The target is the DNA damage-inducible protein DinB from Meiothermus.

Target sequence: MNDDLRVFYGWVRRSREILFGYCTSLPPEIYTQERPDFAFGSMRNLHAHVADCYLWWVGTVGLGKPQAPIQGSEVPDVAAMRKVFAQADAVVEEALQTFNQLDQIYEWTHPRKGWKAKVSQRWLLLHPITHEFHHKGQITALGRVLGHPAVLSPGMDTDLVNPEF

Starting minibinder: NDEDEEEEELLYIMGEAIGMTEEQISRLIRIFKERQYPLSSLFEFFQMMLELDDMSADVDSDDVDEFLEAMENGSGNFYQLFYHWFFFP

Folding the sequences together gives this model.
């Protein structure tokens, strides 16, 4: 069961590495520059938000292991952001190893704010992935607006990375 | 202008629907104006909150004050601060 999800997450990580390559190629101030009219403001904040999605949905909700949020302002550059995603990967790897009732729907209740969500383990793994690709689009769009369009390649535009060929 | 006043009135209606007081809504609008965030982003935020209301969440007034104080005292991005406040314990 988790073998298919593990293969898929491997492709997500390959796609992520290509986006990190683009971000590394930018002047550092472009990665961190904030626009008040753009959601999350900066590429750095969008990246931090993607990591938060994995930490929150997979770690806190799925594994029951509270995770601290990622403050974008505390992540100074792309190299530091790679380390943040290594933390997210560790949480996802634990879930891939331990989740065993993937499609059982259950209700989760926020311990302090009381709101409830109907989730399954499969949804908790996949939902942050959909956020990652959504926000990848925003990061590349912001780069284009700032005069640094990404070079289109497998894993950079809308495509998932190709299988190995 | 009159279009801006109509937009703000709608923001008050939406904010009250998610349980914010008029004073709390006023503070949030002021923050958006001071930081030059477009009010359309605040409309989107309230729409997201109303959709999350289906999760049977009740937002405590003291929790909203805490969030607004963090916004007023901090220099962080609004969406990032909200996401941290709403989801993370």
């Amino acid at each position: 069961m988790n073998d298919d999800l593990r293969v898929f997450y491997g492709w997500v990580r390959r796609s992520r590495e290509i986006l990190f390559g683009y971000c590394t190629s930018l002047p550092p101030e472009i990665y961190t520059q904030e626009r008040p009219d753009f959601a999350f403001g900066s590429m750095r904040n969008l990246h931090a938000h993607v990591a938060d999605c994995y930490l929150w949905w997979v770690g806190t909700v799925g594994l029951g292991k509270p995770q601290a949020p990622i403050q974008g302002s505390e992540v100074p550059d792309v190299a530091a952001m790679r380390k943040v995603f290594a933390q997210a990967d560790a949480v996802v790897e634990e879930a891939l190893q331990t989740f065993n009732q993937l499609d059982q729907i259950y209700e989760w209740t926020h311990p302090r704010k009381g709101w409830k969500a109907k989730v399954s383990q499969r949804w908790l793994l996949l939902h942050p992935i959909t956020h990652e690709f959504h926000h990848k689009g925003q990061i590349t769009a912001l780069g284009r607006v700032l005069g640094h369009p990404a070079v289109l390649s497998p894993g950079m535009d809308t495509d998932l990375v190709n299988p190995e060929f | 202008n009159d279009e801006d006043e109509e937009e703000e009135e709608l923001l008050y209606i939406m904010g009250e629907a998610i349980g914010m007081t008029e004073e709390q809504i006023s503070r949030l609008i002021r923050i958006f104006k001071e930081r030059q965030y477009p009010l359309s982003s605040l409309f989107e935020f309230f729409q997201m909150m109303l959709e999350l209301d289906d999760m049977s969440a009740d937002v405590d007034s003291d929790d909203v004050d805490e969030f607004l104080e963090a916004m007023e005292n901090g220099s962080g991005n609004f969406y990032q601060l909200f996401y941290h406040w709403f989801f993370f314990p």

Every structure and binding outcome here is a computed prediction, and none has been measured.

The model suggests that D58N leaves affinity for the target lower than before. The mutation removes a negative charge from a binder loop. Neither the starting design nor the mutant can be placed on DinB with confidence, so no contact explains the drop, and we keep the start as the current lead.

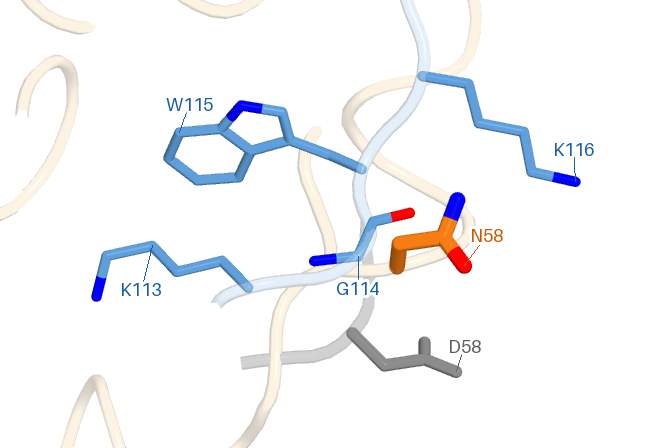
D58N near target Lys113, Gly114, Trp115 and Lys116, with the old side chain gray, the new one orange and target residues blue. Throughout, dashed lines are the polar contacts of just the one model drawn; only those that persist from model to model count as bonds in the text.

Here is the call for F88Y: predicted binding is down. This adds a hydroxyl to a ring in the binder's C-terminal tail. Again neither pose is reliable, so we learn little about the chemistry.

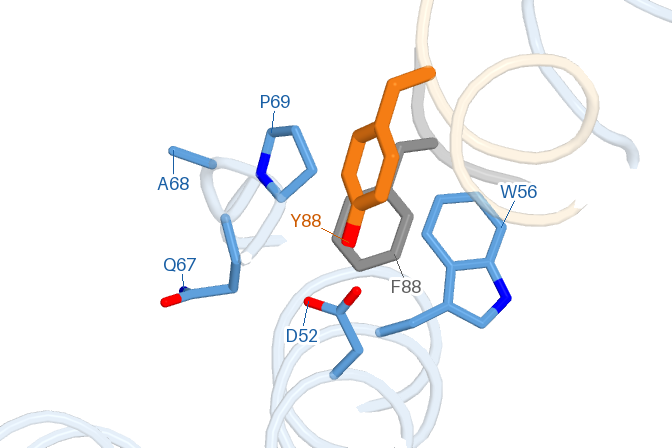
F88Y near target Asp52, Trp56 and Pro69.

Introduce M55K, S56G and F87I, and what you get is a predicted improvement in binding, along with a credible pose. Lys55, in the binder's third helix, forms a main-chain hydrogen bond with the backbone of target Lys116. Gly56, in the following loop, grazes target Lys113, Gly114 and Trp115, while Ile87, in the fifth helix, brushes target Trp56, His110 and Trp115. Glycine's flexibility may help the chain lie along the target's strand, but we cannot credit any one mutation. All three carry forward in the current lead.

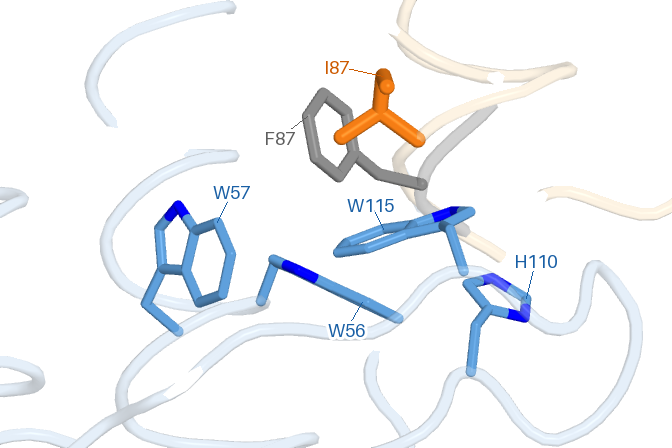
F87I with target Trp56, Trp57, His110 and Trp115.

With G76E, the model puts affinity higher than before. The binder's loop glycine had no consistent contact, and the glutamate only just reaches target Gln71. That hardly explains the gain, though replacing glycine might steady the loop. Glu76 joins the current lead.

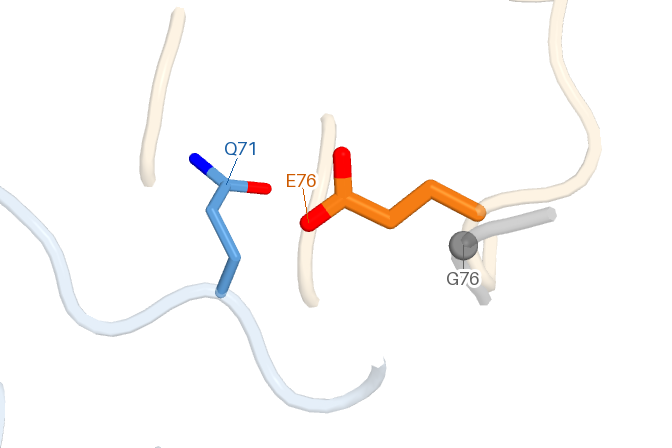
G76E beside target Gln71.

Now take F88Y on this background: the call is that predicted binding is flat. Binder Phe88 nestles against His49, Asp52, Cys53 and Trp56 on a target helix. Tyrosine keeps all of these and also reaches Trp57. The site seems to accept either ring without rewarding the hydroxyl, so Phe88 stays.

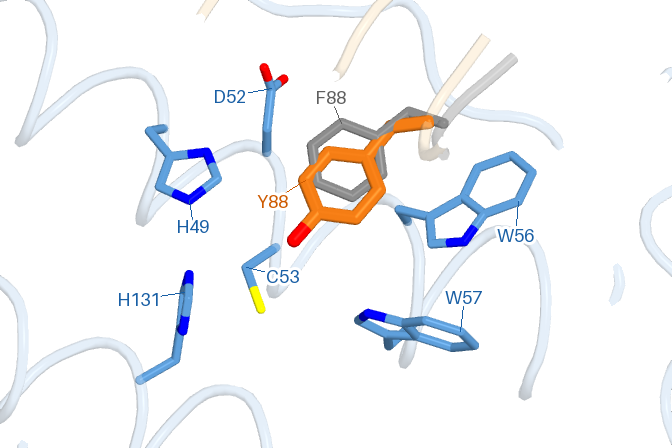
F88Y among target His49, Asp52, Cys53, Trp56 and Trp57.

Introduce N77R, Y79I and I87Y, and you get a steep decline in predicted binding. In the current lead, the binder's loop residue Asn77 rests against target Phe40, and Tyr79, in the fifth helix, covers Ala39 and Phe40. Binder Ile87 lies against target Trp115 and hydrogen-bonds through its backbone to His110. The mutant has no dependable pose. Extra bulk at 77 or 87, or the lost ring at 79, could each be responsible.

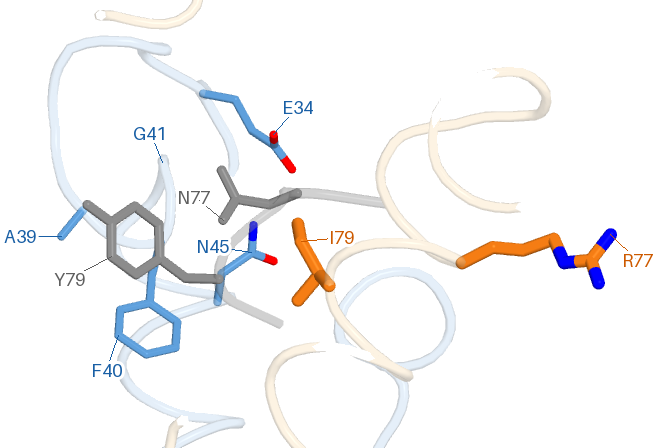
N77R and Y79I laid onto the earlier design's pose, near target Ala39, Phe40 and Asn45.

The model suggests that Q36M leaves affinity about where it was. Gln36, in a binder loop, sits against target Pro36, and methionine makes only glancing contact there. A salt bridge from binder Asp63 to target Lys113 also disappears. Neither loss appears to matter much, and the current lead stands.

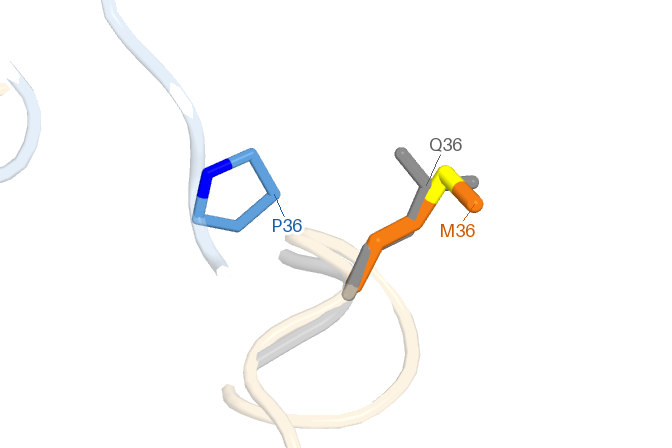
Q36M beside target Pro36.

For P89A, the call is that predicted binding is up. The binder's terminal proline only skimmed target Trp56, whereas alanine makes backbone hydrogen bonds to target His110 and Arg112. Proline has a constrained backbone and no amide hydrogen, so replacing it plausibly frees the terminus to make these bonds. The gain comes despite losing the Asp63 salt bridge, and Ala89 enters the current lead.

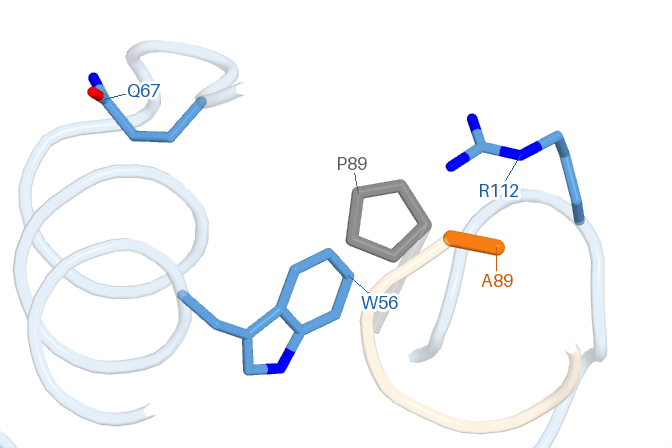
P89A near target Trp56, Gln67 and Arg112.

Combine E76T, W85Q and F88N, and the model returns a decline in binding. Binder Thr76 grazes target Gln71 just as glutamate did. In the fifth helix, Trp85 brushed target Lys113, and glutamine brushes Arg112 as well. The larger change is at 88, where asparagine keeps only Trp56 of the ring's partners. The Asp63 bridge returns, binder Phe86 meets Lys113 and the Ile87 backbone bonds to Trp56, while Gln36 leaves Pro36. The missing ring is a likely cause, though it is not tested alone, and we set the mutant aside.

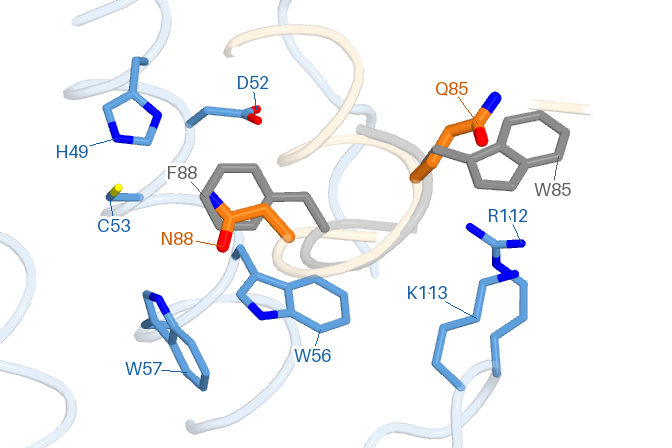
F88N and W85Q with target His49, Asp52, Trp56, Arg112 and Lys113.

According to the model, V59I leaves affinity essentially unchanged. Neither side chain at this binder loop position holds a lasting contact with the target, so the extra carbon presumably has nothing to work with. Val59 stays.

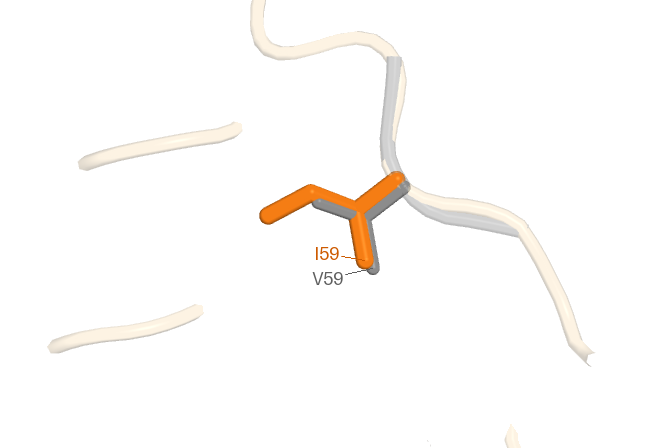
V59I, with no target residue close enough to draw.

Here is the call for Y79F, F86Y and F88L: predicted binding is sharply down. Binder Phe79 still covers target Ala39 and Phe40. Tyr86, in the same helix, keeps the backbone hydrogen bond to target Trp115 and adds contact with Lys113, and the Asp63 bridge reappears. Leu88, however, reaches only target Asp52 and Trp56, giving up His49 and Cys53. This hints that a greasy side chain cannot stand in for a flat ring here, although the other mutations may contribute. The current lead is unchanged.

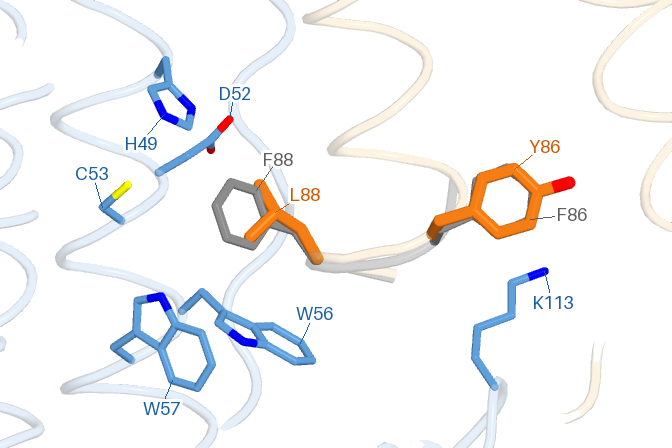
F88L and F86Y with target His49, Asp52, Cys53, Trp56 and Lys113.

Introduce Y79L and you get no real shift in predicted binding. Leucine covers target Ala39 and Phe40 as tyrosine did, suggesting that this position needs no ring. Elsewhere there is a trade. Binder His84 loses its hydrogen bonds to target Asp52 and the Ile70 backbone. In return, binder Asp63 pairs with Lys113, Glu76 bonds to the Ser73 backbone and Gln80 meets Phe40. We keep Tyr79.

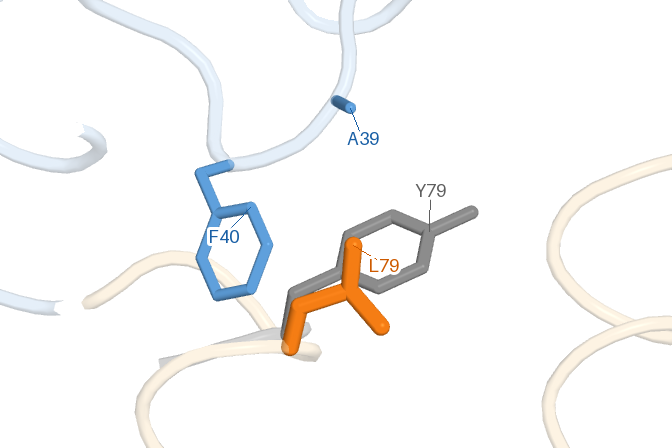
Y79L against target Ala39 and Phe40.

Applied to the current lead, D58N leaves modelled affinity about where it was. Both residues hydrogen-bond to target Lys113 backbone to backbone, and asparagine also leans against that lysine. A main-chain bond needs no side-chain charge, which may explain the indifference. Asp58 remains.

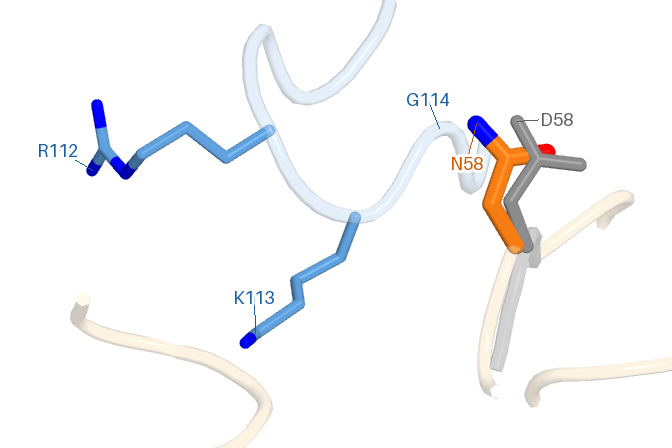
D58N beside target Arg112, Lys113 and Gly114.

The call for F86V, F88N and A89D is that predicted binding is far down. Binder Val86 preserves the backbone bond to target Trp115. Asn88 touches target Trp56 and Pro69 but abandons His49, Asp52 and Cys53. Asp89 swaps the backbone bonds to His110 and Arg112 for a salt bridge with Arg112. Meanwhile binder Ile87 gains contact with Trp56, and Tyr83 loses Phe40. We cannot divide the blame, but a new charge pair seems not to make up for these losses, and the mutant is dropped.

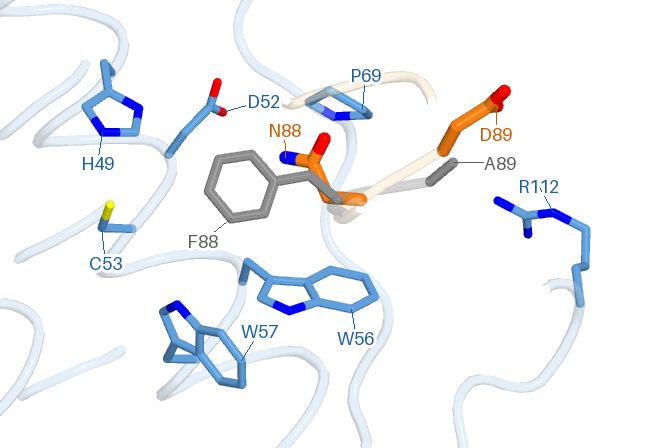
F88N and A89D with target His49, Asp52, Trp56, Pro69 and Arg112.

Introduce N77W and you get a large decline in predicted binding. Binder Asn77 sat against target Phe40, and with tryptophan the model can no longer settle on a pose. This single mutation shows that the position is sensitive, probably because there is little room for a larger side chain. Asn77 stays.

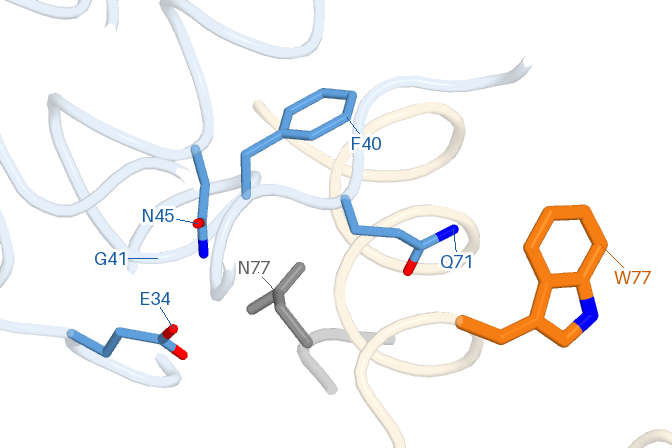
N77W laid onto the earlier design's pose, near target Phe40, Asn45 and Gln71.

The model suggests that G56V, N77L and Q80A leave affinity far lower than before, again without a trustworthy pose. In the current lead, binder Gly56 skims target Lys113 through Trp115, Asn77 touches Phe40, and Gln80, in the fifth helix, lies against Asn45 and hydrogen-bonds to it. Valine restricts the loop, leucine replaces a small polar group with a larger greasy one, and alanine cannot make that side-chain bond. Any of these could contribute.

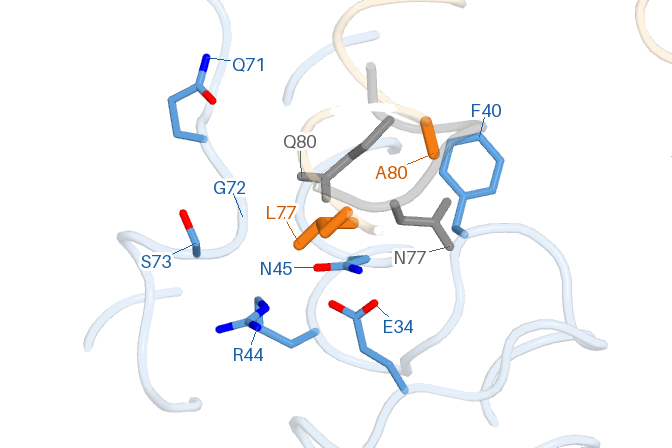
Q80A and N77L laid onto the earlier design's pose, near target Phe40, Arg44 and Asn45.

The best design overall carries M55K, S56G, G76E, F87I and P89A. It has a confidently modelled interface and is predicted to bind far better than the start.

Final sequence: NDEDEEEEELLYIMGEAIGMTEEQISRLIRIFKERQYPLSSLFEFFQMMLELDDKGADVDSDDVDEFLEAMENGSENFYQLFYHWFIFA

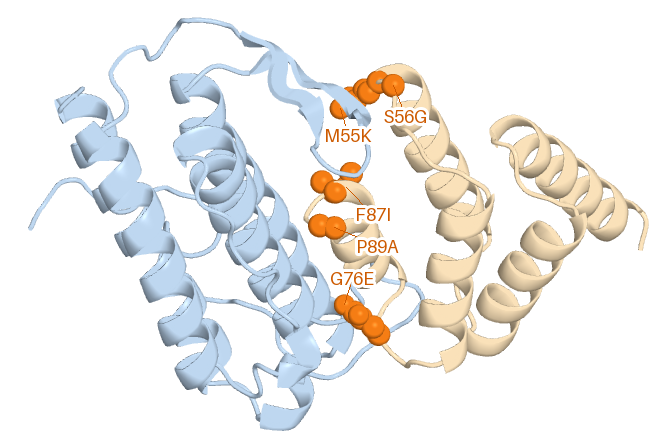
The final complex, with the target pale blue, the binder pale orange and side chains that differ from the start as orange spheres.

So what does DinB want? The predictions favor an interface carried mainly by the binder's fifth helix and tail. Keep an aromatic ring, phenylalanine or tyrosine, at binder position 88, against target His49, Asp52, Cys53 and Trp56. Follow it with alanine rather than proline at 89, where the backbone can reach His110 and Arg112. Around target Phe40, the models favor a small polar Asn77, tyrosine or leucine at 79, and Tyr83, with Gln80 bonding to Asn45. Glutamate does better than glycine at 76, for unclear reasons.

Along target residues 110 to 116, much of the modelled grip is main-chain hydrogen bonding, from binder positions 55, 58, 86, 87 and 89, while binder Leu52, Lys55, Ala57 and Ile87 surround Trp115. Lys55, Gly56 and Ile87 are supported only as a set.

The predictions argue against bulk at 77 and against losing the ring at 88, though the latter was only tried alongside other mutations. They also give little reason to chase the Asp63 salt bridge to target Lys113, which comes and goes without tracking predicted binding.